Interviewer: A phenylalanine on a helix of the target, the DNA-binding transcriptional regulator OxyR, lies against a loop and two strands of our minibinder.

The target is MNIRDFEYLVALAEHKHFRKAAEACFVSQPTLSGQIRKLEDELGSVLLERSSRRVLFTDAGLKLVEQAKRILSEVKTFKDMANEHGGSMSGPMHIGFIPTLGPYLLPRIVPELKDHFPELELYLHESQTHDLVKQLEEGKLDCLILASVEETEPFKEIEFYQEPLSLAVPSDHEWHERDEIDMHELKGRTVLALGDGHCLRDQALGFCFAAGAKDDESFKATSLETLRNMVAAGAGITLLPELALPTEHEKDGVSYIKAVNPIPSRRLVVVYRPGSPLRERFEKLAEVIEQRLLQMKKKALDLQSQA

The starting binder is GSDDREVYEIIIPFSEETNELSLELMTKLQEKGLLKRVYSSKDEKSGVINAYFKVEKTHLNSKNPEEIIKRLD

How do they meet?

Designer: That residue is Phe209. The binder's first helix covers the nearby Phe207, Ala210 and Pro262, while its second strand runs past Asp202. Here, residues numbered above 73 are always the target's, and the rest are the binder's. Every structure and binding outcome is a computed prediction, with nothing measured.

Interviewer: Suppose we introduce S2D. What happens to binding?

Designer: Predicted binding stays put. Ser2, in the binder's opening loop, only grazes the target's Lys156, and aspartate finds no lasting partner. The salt bridges from Asp3 to Arg267 and Asp4 to Lys156 disappear, suggesting that this end contributes little. We keep the starting design.

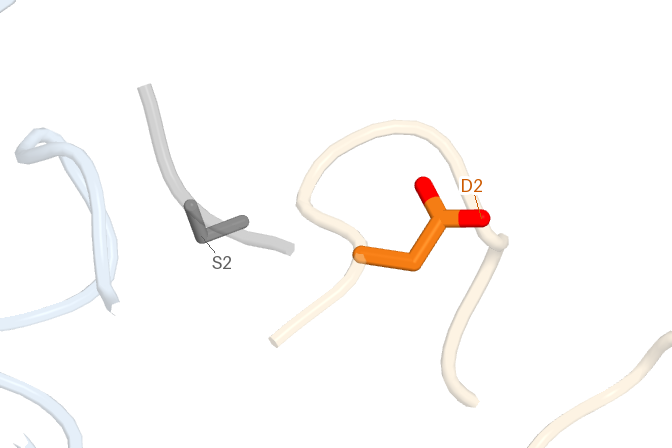
S2D, with the old side chain in gray and the new in orange; target residues, blue in these close-ups, are too distant to appear. Here and below, any dashes link polar atoms that lie close in one sampled model; the text follows the consensus of the predictions, so the two can differ.

Interviewer: Is the S40A variant a tighter or a looser binder?

Designer: Tighter, in the prediction. On the second strand, Ser40's hydroxyl hydrogen-bonds to the backbone of Asp202. Alanine gives that up but keeps the bond between the two backbones and the contacts with Leu205 and Phe209. A nonpolar side chain probably suits those greasy neighbours better. This becomes the working design.

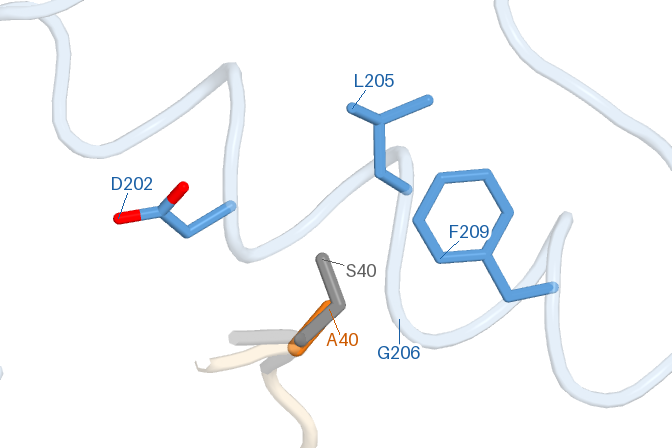
S40A beside the target's Asp202, Leu205, Gly206 and Phe209.

Interviewer: Is E20D an upgrade?

Designer: More of a sidegrade, as modelled. Glu20 on the first helix just brushes His184, and the shorter aspartate has no steady contact, so there seems little to lose. Glu20 stays.

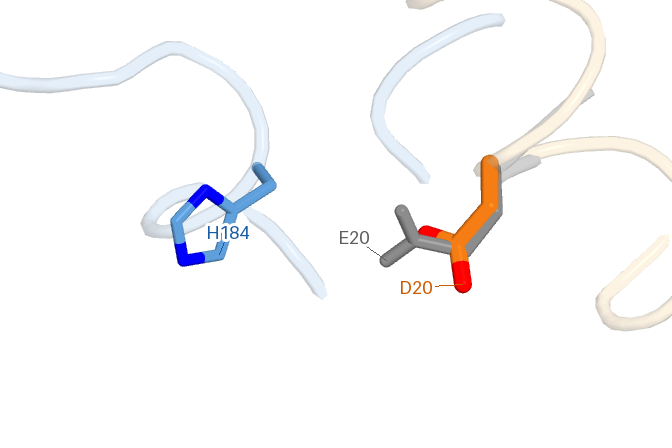
E20D near the target's His184.

Interviewer: Does V38N make the association less stable?

Designer: Yes, it is predicted to be far less stable. Val38, on the second strand, rests against Gly206 and Phe207. Asparagine keeps only Phe207, and the binder's Ala40 loses Leu205. A polar amide is probably a poor substitute for compact, strand-friendly valine beside an aromatic ring. We keep valine.

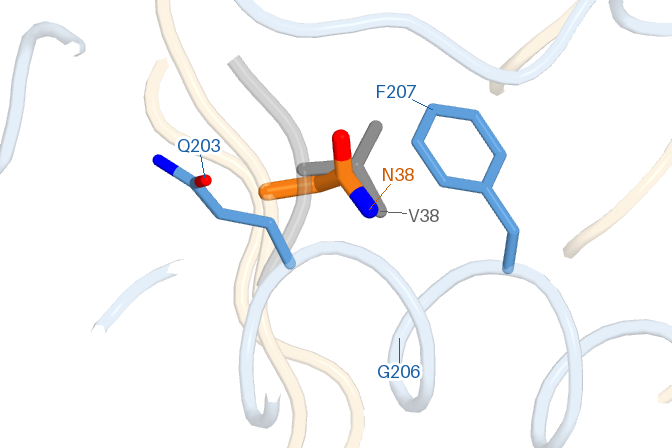
V38N with the target's Gln203, Gly206 and Phe207.

Interviewer: Does Q30W weaken or strengthen binding?

Designer: It greatly weakens predicted binding. Gln30 on the first helix touches Ile263 and hydrogen-bonds to its backbone. Tryptophan lies against Pro262 and Ile263 without that bond, and the binder's Asn19 loses its hold on Ala210 and Ala211. Added bulk apparently cannot replace the well-placed amide, so Gln30 remains.

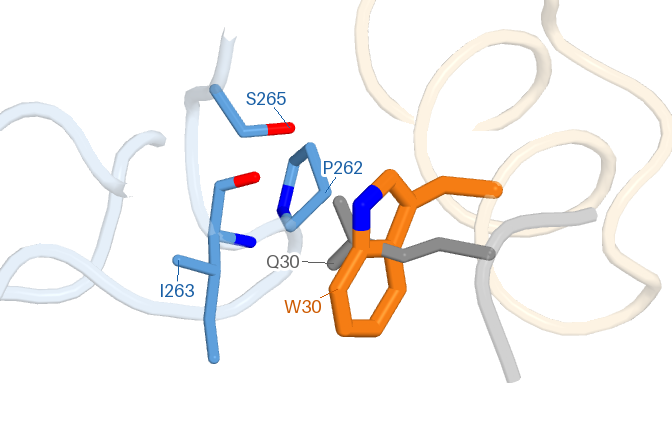
Q30W beside the target's Pro262, Ile263 and Ser265.

Interviewer: What happens with R37E?

Designer: Computed binding increases. Arg37, on the second strand, contacts Ser148 and Val149 and forms a salt bridge with Glu153, but in the starting model it also sits near the like-charged Arg267. Glutamate keeps a hydrogen bond to Ser148 and pairs with Arg267 instead, while the binder's Lys36 gains a backbone hydrogen bond to Gln162. The reversed charge plausibly suits this spot better. It joins the working design.

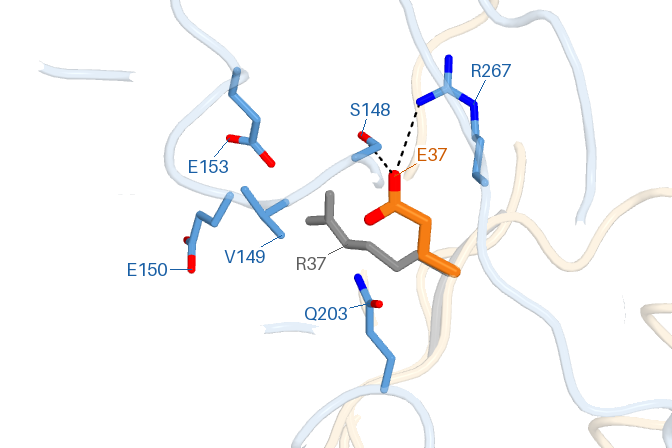
R37E among the target's Ser148, Val149, Glu153 and Arg267.

Interviewer: Against that working design, is M26L/Y39Q tighter or looser?

Designer: Much looser, by prediction. Met26 on the first helix spans Phe207 and Pro262, whereas branched leucine reaches only Pro262. On the strand, Tyr39 covers Asp202 and Gln203, and glutamine keeps only Asp202. Asn19's hydrogen bond to Ala210 also goes. Both changes reduce packing, so I can't divide the blame. Neither is kept.

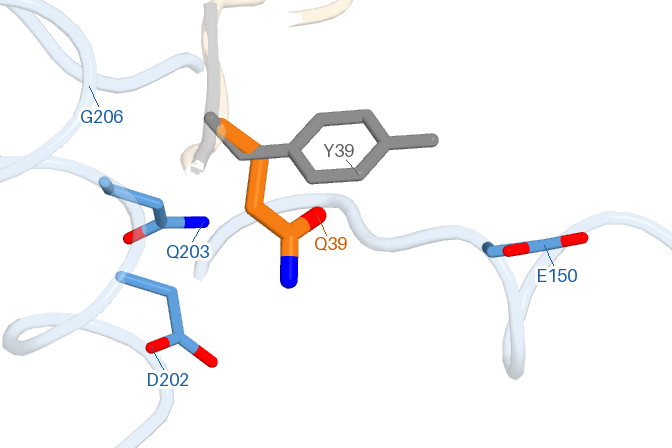
Y39Q with the target's Glu150, Asp202, Gln203 and Gly206.

Interviewer: Would A40L/K54L be an upgrade?

Designer: No, a predicted downgrade. Leu40 retains alanine's contacts and adds packing against Asp202, but replacing Lys54, in a binder loop, removes a salt bridge to Glu153. The cost could come from that loss or from leucine's shape at position 40. We discard both.

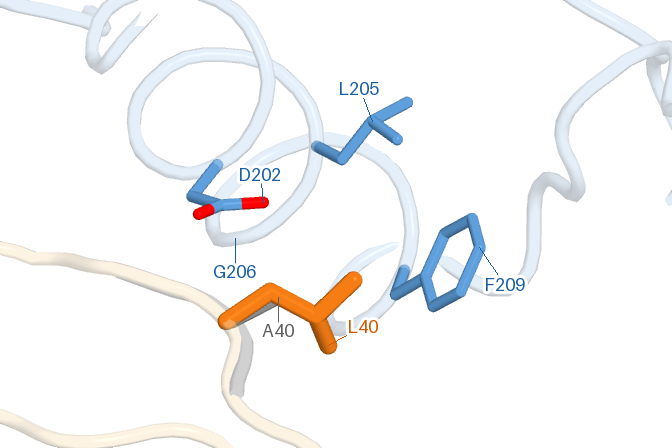
A40L beside the target's Asp202, Leu205, Gly206 and Phe209.

Interviewer: Does Q30L destabilize the complex?

Designer: Yes, severely in the prediction, and the binder no longer settles into a trustworthy pose. I therefore can't describe its contacts. Leucine has no way to make glutamine's side-chain hydrogen bond to Ile263, which, together with the tryptophan result, suggests that bond matters. Gln30 stays.

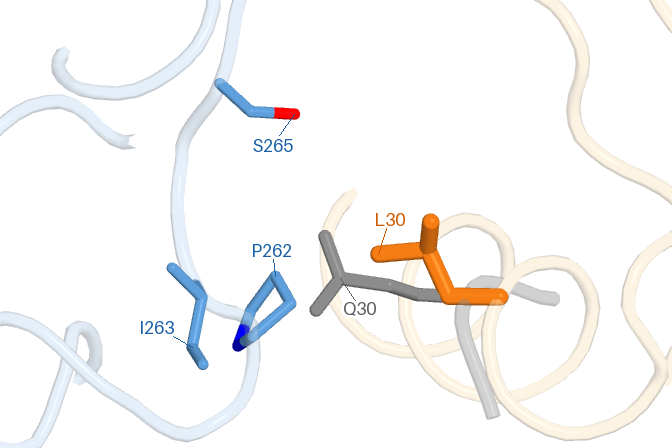
Q30L near the target's Pro262, Ile263 and Ser265.

Interviewer: Does M26L/K36G strengthen binding or weaken it?

Designer: It weakens modelled binding. Leu26 again misses Phe207. Glycine at 36 loses lysine's backbone bond to Gln162, perhaps by loosening the strand, and neighbouring Glu37 lets go of Ser148 and Arg267. Both variants containing Leu26 fare worse, but neither isolates it. The working design stands.

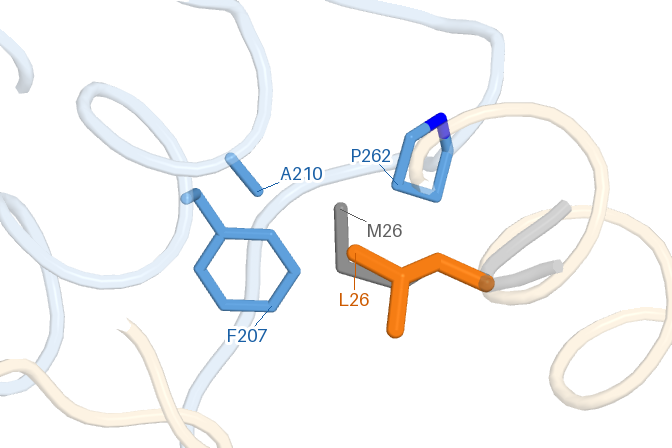
M26L with the target's Phe207, Ala210 and Pro262.

Interviewer: And if we introduce V38W?

Designer: Predicted binding drops sharply. Tryptophan touches Gly206 and Phe207 just as valine does, but Asn19 loses Ala210 and Ala211, and Lys36 loses Gln162. The large ring probably shifts the binder out of its close fit. Valine is retained.

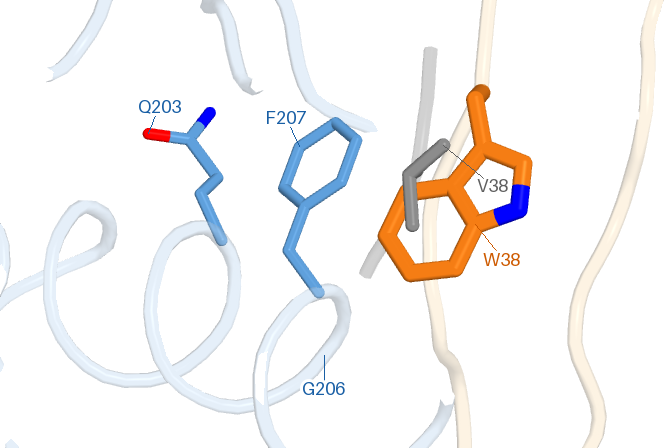
V38W against the target's Gln203, Gly206 and Phe207.

Interviewer: Is V38Y tighter or looser than the working design?

Designer: It is expected to be looser, though less drastically. Tyrosine keeps both of valine's partners and adds a hydrogen bond to Gly206's backbone, which may soften the penalty. Yet Asn19 again loses its alanine partners, and the binder's Leu23 loses Met183. Bulk seems unwelcome here, so we stay with Val38.

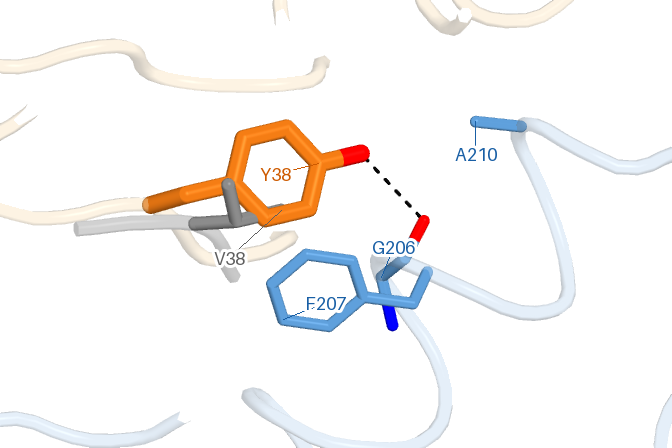
V38Y beside the target's Gly206, Phe207 and Ala210.

Interviewer: Does A40M count as an upgrade?

Designer: Yes, a predicted upgrade. Methionine preserves the backbone bond to Asp202 and extends alanine's packing on Leu205 and Phe209 to include Asp202 and Gly206. Its flexible chain probably moulds to that surface. Ile49 loses Phe209 and Asn19 loses Ala210 and Ala211, so losing those Asn19 contacts cannot alone explain the earlier setbacks. Met40 enters the working design.

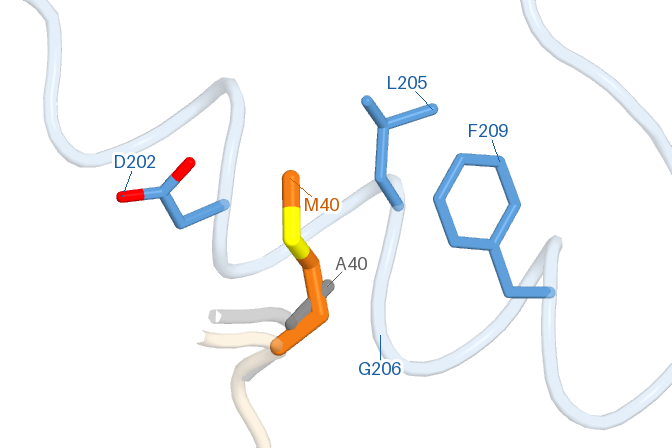
A40M against the target's Asp202, Leu205, Gly206 and Phe209.

Interviewer: Does P65I make the association less stable?

Designer: Yes, according to the prediction. Position 65 lies in the binder's second helix, and neither proline nor isoleucine has a steady target contact. Gln30 even picks up Pro262, so the contacts don't explain the decline. Proline stays.

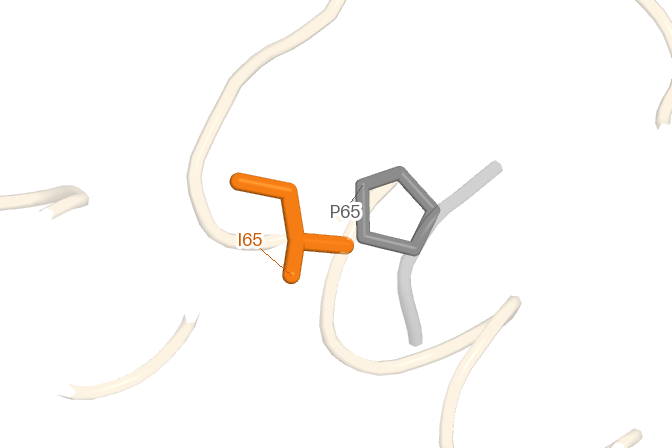
P65I, with no target residue near enough to be drawn.

Interviewer: Does M40A/G47L weaken or strengthen binding?

Designer: It strengthens predicted binding. Going back to alanine strips position 40 of its packing, leaving the backbone bond to Asp202. On the third strand, where Gly47 had no steady contact, leucine now reaches Gly206 and Ala210. Glu37 loses its salt bridge to Arg267, and Val38 loses Gly206. Since alanine alone fared worse than methionine, Leu47 is the likely source of the gain, although it may need the room alanine leaves. Both are carried forward.

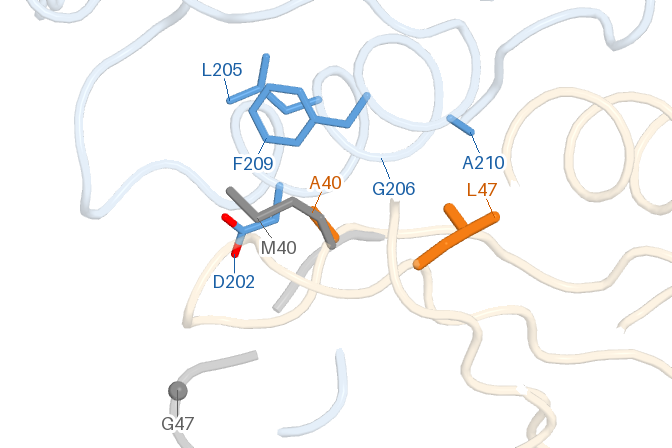
M40A/G47L with the target's Asp202, Leu205, Gly206, Phe209 and Ala210.

Interviewer: Which design comes out best overall?

Designer: That one, which differs from the start by R37E/S40A/G47L. It is predicted to bind far better, with a confidently modelled interface.

Its sequence is GSDDREVYEIIIPFSEETNELSLELMTKLQEKGLLKEVYASKDEKSLVINAYFKVEKTHLNSKNPEEIIKRLD

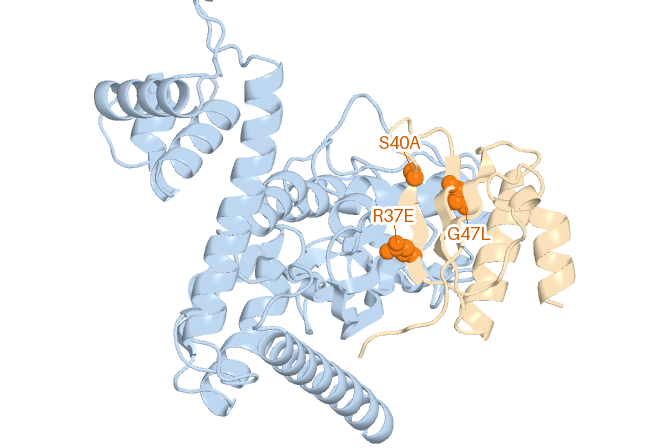
The final complex, with the target pale blue, the binder pale orange and the side chains that differ from the start as orange spheres.

Interviewer: So what does this target want from a binder?

Designer: The predictions favor nonpolar cover for the target helix bearing Gly206, Phe207, Phe209 and Ala210. That means compact valine at binder position 38, plus either methionine at 40 or, better, alanine there with leucine at 47. Phe14, Leu23, Met26 and Tyr39 supply further packing, though none is tested alone.

Around that core, they favor glutamine at 30 for the backbone of Ile263, a strand that bonds to Asp202's backbone through position 40, and glutamate over arginine at 37, where the Ser148 bond persists even when the salt bridge doesn't. They argue against asparagine or large rings at 38, hydrophobic replacements for Gln30, and isoleucine in place of Pro65. The changes tried at 2 and 20 make little predicted difference.